# Nanobody design against a phage protein

The target is a phage protein with this sequence: MNSNTKQFIYDIQQRKNNYMENGLIAIQHPKKEQSEQVIQNIVEKMDMMISLVTTYMAIESESMKELKELQEEIIHAQAYIQKRKFEETQR

The starting nanobody, numbered sequentially along its chain, is: QVQLQESGGGSVQAGGSLRLSCVASGSISNIRNMDWYRQAPGKQRELVAGIFRGDFILYGDFVKGRFTISRDNAKNTVYLQMDSLKPEDTAVYYCAALKKLSLLTYKHYWGHGTQVTVSS

Here is the predicted structure of the unmutated complex.
Amino acid sequence: MNSNTKQFIYDIQQRKNNYMENGLIAIQHPKKEQSEQVIQNIVEKMDMMISLVTTYMAIESESMKELKELQEEIIHAQAYIQKRKFEETQR
Amino acid sequence: QVQLQESGGGSVQAGGSLRLSCVASGSISNIRNMDWYRQAPGKQRELVAGIFRGDFILYGDFVKGRFTISRDNAKNTVYLQMDSLKPEDTAVYYCAALKKLSLLTYKHYWGHGTQVTVSS
């Protein structure tokens, strides 16, 4: 795996972890309008990261396993935040 | 189902320009980005340009300001303006769209490609 691909994966992983942490904090403030906007922005940023990783996978064969694992991590993190947001709005 | 139709390809002399178009039709809701890729014979496919939600744009390193991606506000058409064309730009150019199908599922849809040939 070349150094540019390693750096890309590392940068995306750091952003994913930061957005996950911020998303969980925002979920702890249920029924606040500001929290819903923060969660929506996080979901949109995760969509962008999924799009970037998927685009990278369309042209990268050497690091496909690592890129696929990263893509799946972001997809599942986003789904978890949306599920938690939905559950909080049902209460 | 998303259908993508490219047009605008052709032959041009080095230093010339071409504009490619890609029209998306079908179930186009939840498209996250639309991209241009190219593939020359015997080479791997490479990203030329992508346009994402919020008008974020990505270019392949080889573009170096020569190409511009844009889209129509009607949101069904993406363009690639290619200026200062070189013989090494000769390839089939493909339009692609990434659609979110569900919480866990994304799918690429591909056009059939349009040939660009640049003569020296």

All structures and outcomes here are computed rather than measured, with each effect judged by comparing the scores of predicted interfaces.

## Trial 1

Binder residue L103, in CDR3, rests against target A79. What does the change L103->F do?

Predicted binding is weaker, so the starting design remains the template, the best design so far. The variant has no reliable pose, which leaves it unclear whether the ring is too bulky here.

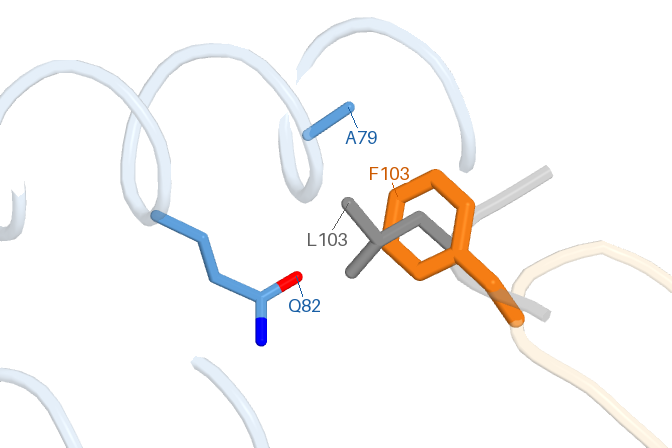
L103->F is shown with the old side chain gray, the new one orange, and target A79 and Q82 blue. In every panel, a dashed line is a polar contact in that particular model; the discussion ignores those that don't recur across predictions.

## Trial 2

In the binder's CDR1, D35 grazes target T55, while L103 meets target A79. How does D35->A/L103->F fare?

The pair is inferior by the score, and its placement on the target is uncertain. Removing the acidic side chain does not rescue F103, though its effect alone is unknown.

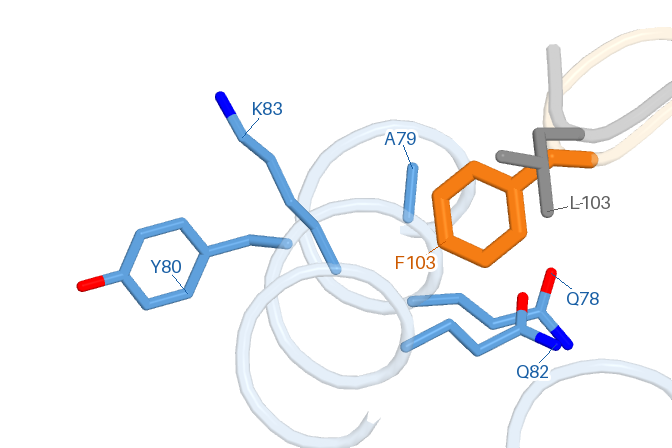
L103->F is overlaid on the template's pose, near target Q78, A79 and Q82.

## Trial 3

Within CDR3, L98 lies against target S51 and T54, and binder L104 against target I75. What follows from L98->Y/L104->W?

Predicted binding weakens, and no dependable contacts emerge. Large aromatic rings may not fit where the leucines sit, but either change could be responsible.

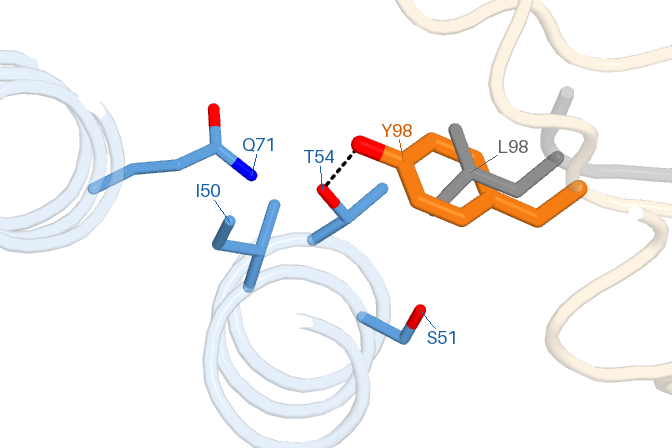
L98->Y appears with target I50, S51, T54 and Q71.

## Trial 4

F56 in CDR2 contacts target M48, and binder L104 contacts target I75. How does F56->I/L104->R compare with the template?

By the score it is inferior. With no trustworthy pose, the cause is a guess: the loss of a ring beside methionine, or a new charge beside nonpolar isoleucine.

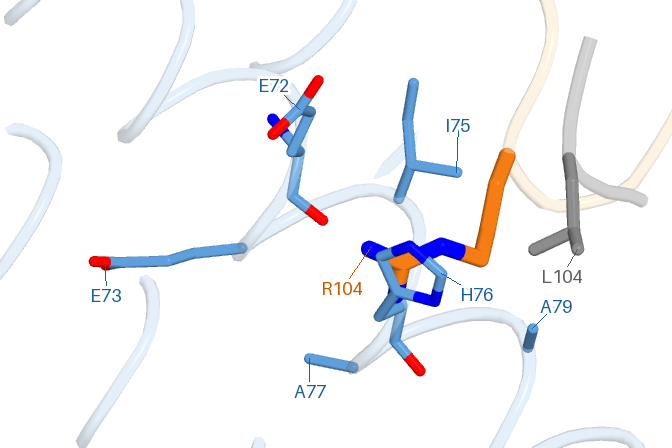
L104->R is superimposed on the template's pose, near target E72, I75 and H76.

## Trial 5

N33 in CDR1 hydrogen-bonds to target S51, and binder L103 leans on target A79. What is the effect of N33->D/L103->Q?

Binding is predicted to be weaker, and the binder's position is unresolved. Aspartate adds a charge and lacks asparagine's hydrogen-bond donor, which may matter, but its effect cannot be separated from that of Q103.

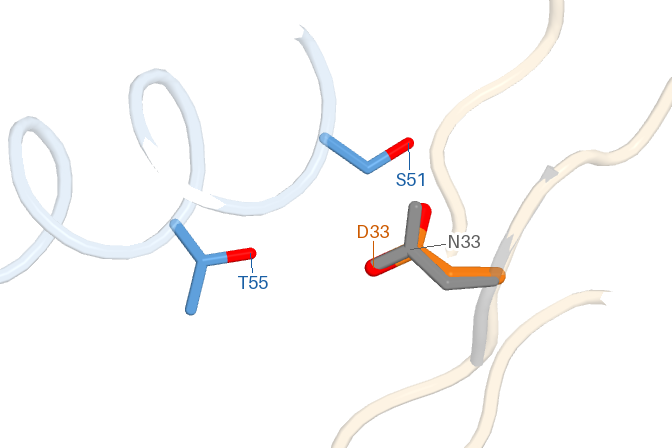
N33->D is laid onto the template's pose beside target S51 and T55.

## Trial 6

In CDR2, F52 covers target M48, S51 and L52, and binder L58 also meets target L52. What happens with F52->S/L58->T?

The variant is inferior by the score and cannot be placed with confidence. Smaller, more polar side chains would plausibly cover this largely hydrophobic patch of helix less well.

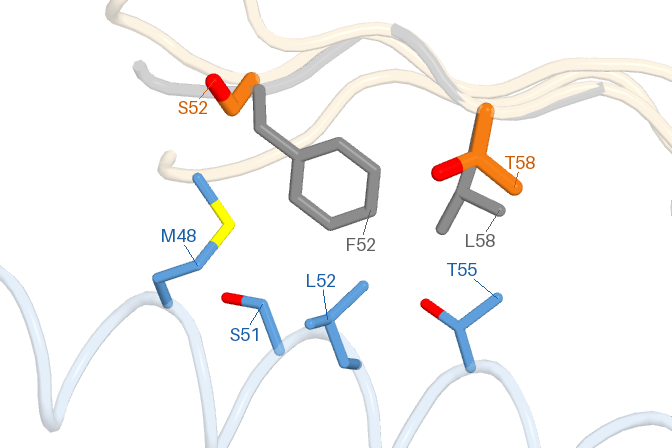
F52->S/L58->T is overlaid on the template's pose, with target M48, S51, L52 and T55.

## Trial 7

Binder L103 and L104 sit against target A79 and I75, respectively. How does L103->P/L104->S turn out?

Predicted binding is stronger, and both changes enter the template. Each new residue only brushes target I75, and binder K100 loses its hydrogen bond to target Q78, so the contacts do not explain the gain. Proline restricts the backbone and may favor a useful loop shape.

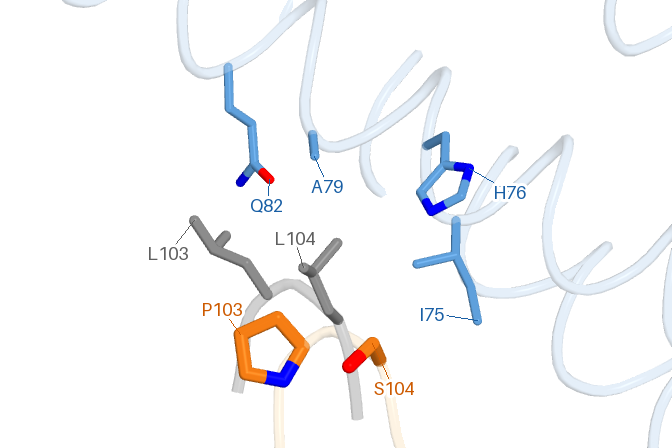
L103->P/L104->S is shown with target I75, H76, A79 and Q82.

## Trial 8

Binder S104 skims target I75, while Y106 in CDR3 hydrogen-bonds to target D47 and presses on I50. What does S104->P/Y106->W bring?

The result is far inferior by the score, with no reliable pose. A second consecutive proline might distort the loop, or the larger ring might be hard to accommodate; this pair cannot distinguish the two.

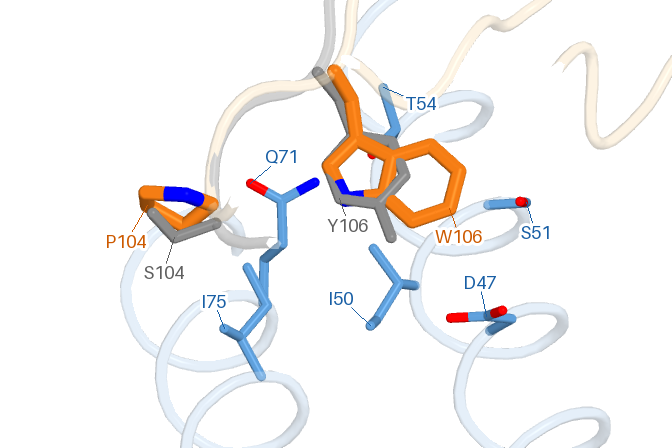
S104->P/Y106->W appears with target D47, I50, S51 and I75.

## Trial 9

Binder L98 contacts target S51 and T54, and binder S104 lightly touches target I75. Where does L98->F/S104->H leave predicted binding?

It is much weaker, and the new contacts are uncertain. Tyrosine and phenylalanine at binder position 98 both coincide with losses, suggesting limited room, although each comes with a second change.

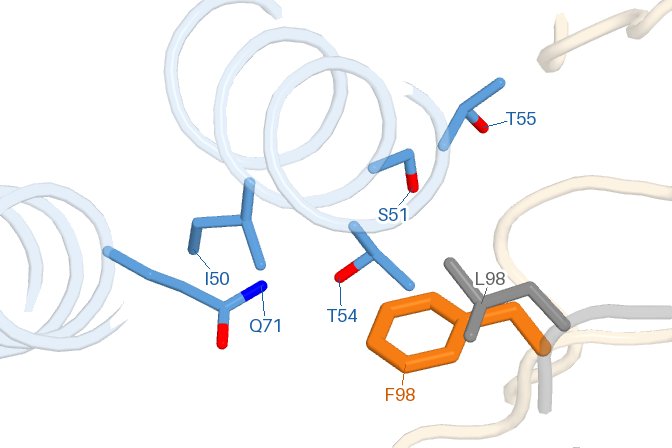
L98->F is drawn among target I50, S51, T54 and T55.

## Trial 10

Binder Y106 offers a hydrogen bond to target D47 and a ring to target I50. What comes of Y106->N?

Predicted binding becomes far weaker, and no convincing pose forms. Asparagine can hydrogen-bond, but it probably lacks the reach and broad packing surface of an aromatic side chain.

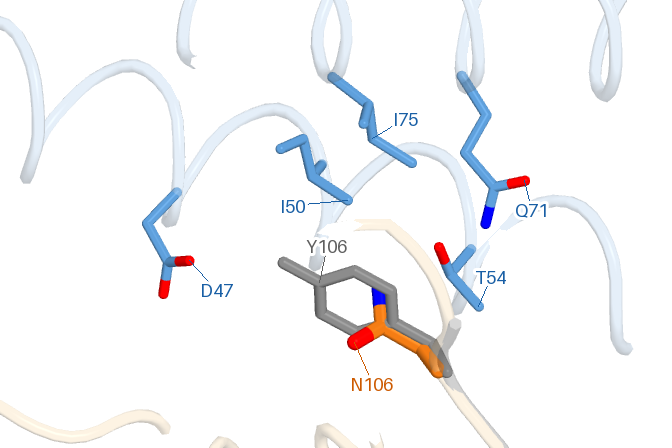
Y106->N is superimposed on the template's pose, near target D47, I50 and T54.

## Trial 11

R53 in CDR2 makes only glancing contact with target D47 and M48. Does R53->I make a difference?

It is superior by the score, and I53 joins the template. The isoleucine just grazes target M48, so added packing is an unlikely explanation. A compact, uncharged side chain may simply suit the edge of this hydrophobic patch.

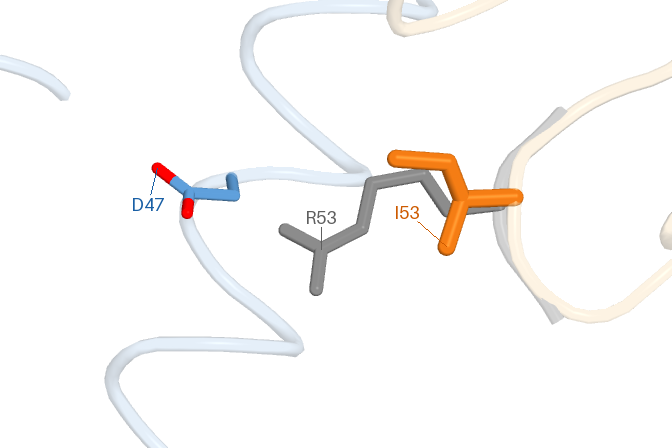
R53->I is shown beside target D47.

## Trial 12

In the current template, binder Y106 rests on target I50. How does Y106->W perform alone?

Predicted binding strengthens, and W106 is kept. It spreads across target D47, I50 and S51, while binder K100 gains packing against D47 and binder L58 loosens from target L52. The broader ring probably covers the helix more fully. This casts suspicion on S104->P in trial 8, though the template has also gained I53 since then.

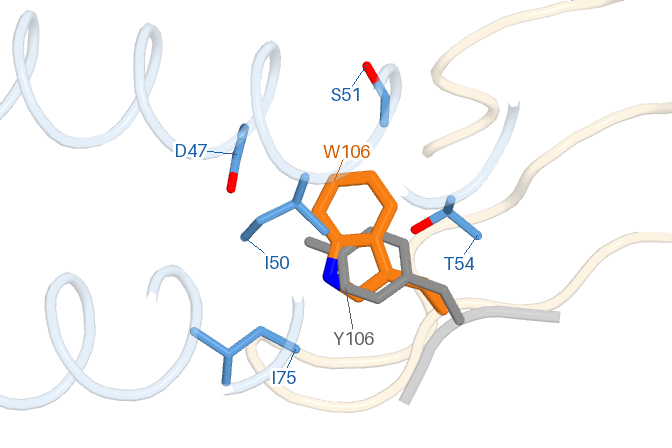
Y106->W appears with target D47, I50, S51, T54 and I75.

## Trial 13

R32 in CDR1 lies against target D47. What is the outcome of R32->I?

By the score, the variant is far inferior, and its pose is undetermined. Unlike the arginine at binder position 53, this one seems important, perhaps because its positive charge complements target E44 and D47.

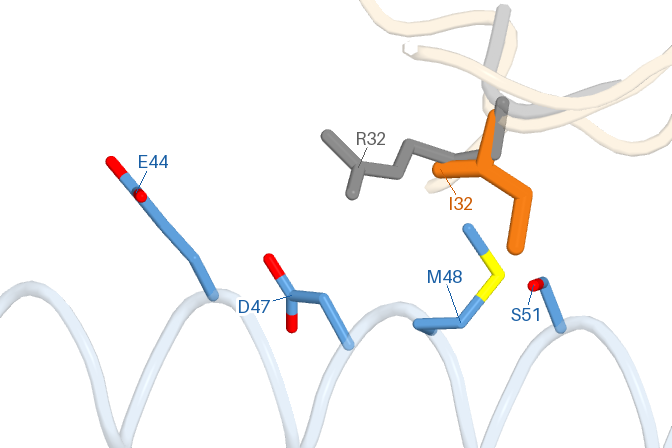
R32->I is laid onto the template's pose, near target E44, D47, M48 and S51.

## Trial 14

Binder F52 spans target M48, S51, L52 and T55, while binder L58 just reaches target L52. What does F52->L/L58->V do?

Predicted binding is much weaker. The new leucine keeps target M48 and L52 but loses S51 and T55, and the valine remains a marginal contact. Binder F56 gains packing on target M48, while binder R32 stops packing on target D47. The ring's lost coverage is the likelier cause, though neither change is tested alone.

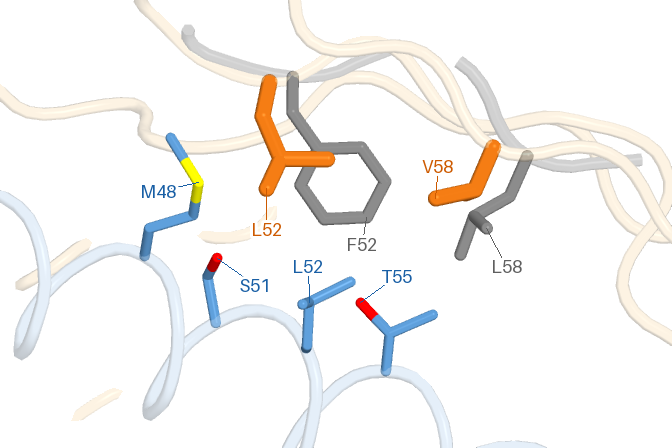
F52->L/L58->V is shown with target M48, S51, L52 and T55.

## Trial 15

Binder L98 nestles against two polar target residues, S51 and T54. How does L98->Q fare?

It proves far inferior by the score and yields no dependable pose. Serine and threonine also offer carbon atoms for packing, and an amide buried here may lack hydrogen-bond partners. Together with the aromatic variants, this suggests a preference for a medium-sized, nonpolar side chain.

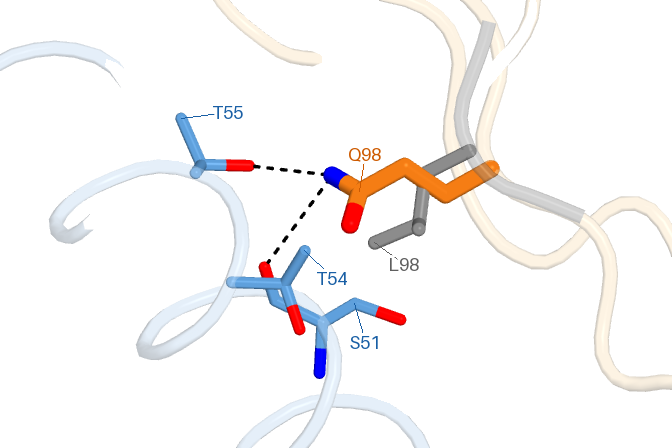
L98->Q is drawn beside target S51, T54 and T55.

## Trial 16

Binder P103 lightly brushes target I75 and Q78. What happens when P103->L restores the starting residue?

Much weaker binding is predicted. The leucine packs on target Q82, binder K100 regains its hydrogen bond to target Q78, and binder F56 and W106 pick up target M48 and I75, respectively. However, K100 loses packing on target D47, and W106 on target S51. Proline may therefore help by positioning its neighbors in the loop.

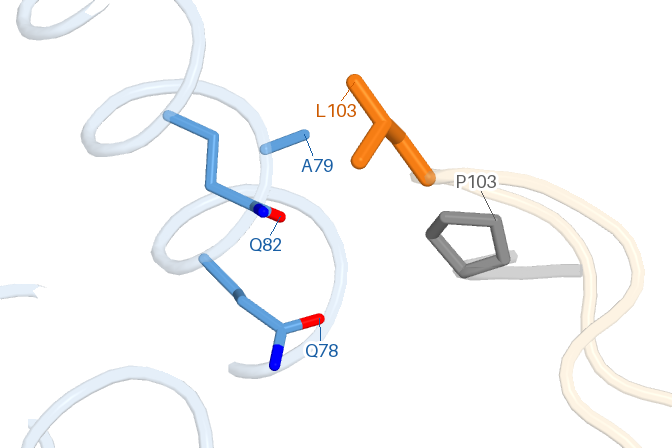
P103->L appears with target Q78, A79 and Q82.

## Trial 17

Neither G54 in CDR2 nor K107 in CDR3 touches the target consistently. What results from G54->N/K107->V?

The pair is superior by the score, and both changes pass into the template. N54 grazes target M48, V107 makes no lasting contact, and binder F56 now packs against M48. The benefit may come indirectly through loop shape, and it cannot be assigned to either change.

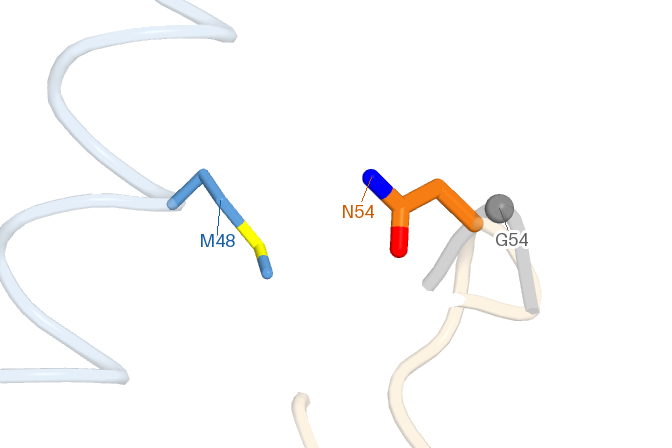
G54->N is shown beside target M48.

## Trial 18

K100 in CDR3 lies along target D47 and forms a salt bridge with it. How does K100->L compare?

Predicted binding is far weaker, so the template keeps its lysine. The variant cannot be placed reliably, but leucine has no charge to pair with aspartate, which likely accounts for the loss.

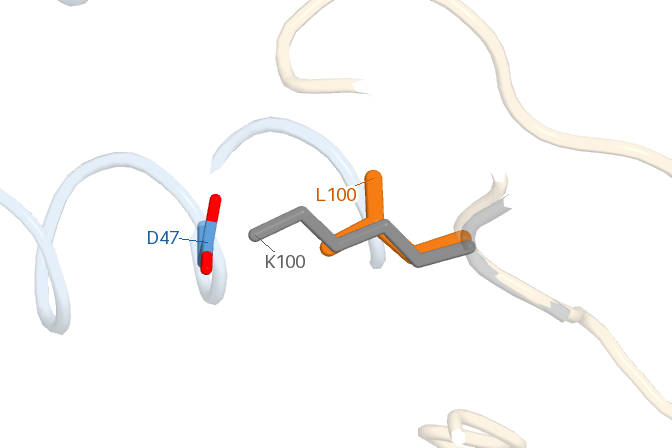
K100->L is overlaid on the template's pose beside target D47.

## The resulting design

The best design carries R53->I/G54->N/L103->P/L104->S/Y106->W/K107->V. It is far superior to the start by the score, and its interface is predicted with confidence.

Its sequence is: QVQLQESGGGSVQAGGSLRLSCVASGSISNIRNMDWYRQAPGKQRELVAGIFINDFILYGDFVKGRFTISRDNAKNTVYLQMDSLKPEDTAVYYCAALKKLSPSTWVHYWGHGTQVTVSS

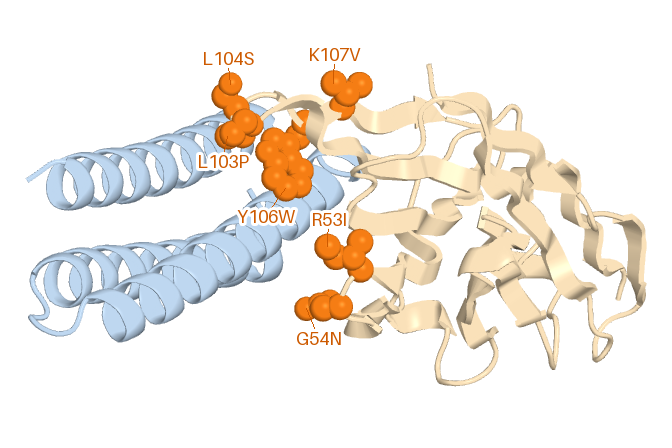
The whole final complex shows the target in pale blue and the binder in pale orange, with side chains that differ from the start as orange spheres.

## What this target wants from a binder

The predictions favor a binder that covers the target's helical surface from E44 to I59. At the acidic end they favor positive side chains: in the final model, binder R32 forms a salt bridge with target E44, and binder K100 with target D47.

Along the middle they favor aromatic coverage. Binder F52 and F56 share target M48 and L52, and binder W106 covers target D47, I50 and S51. Leucine suits binder position 98, against target S51 and T54. Nearby, binder H108 meets target T54 and binder N33 hydrogen-bonds to target T55.

The binder's framework, untested here, holds the other end. Its Y37, L47 and W110 pack around target A58 and I59, while its Q44 and R45 hydrogen-bond to target S61 and the A58 backbone, respectively.

At the margin, the predictions favor proline at binder position 103 and isoleucine at 53, despite their light contact. They disfavor nonpolar replacements for R32 or K100, polar amides at 98 or 106, and leucine or phenylalanine at 103. Paired changes also argue, less firmly, against removing the rings at 52 and 56 or adding one at 98.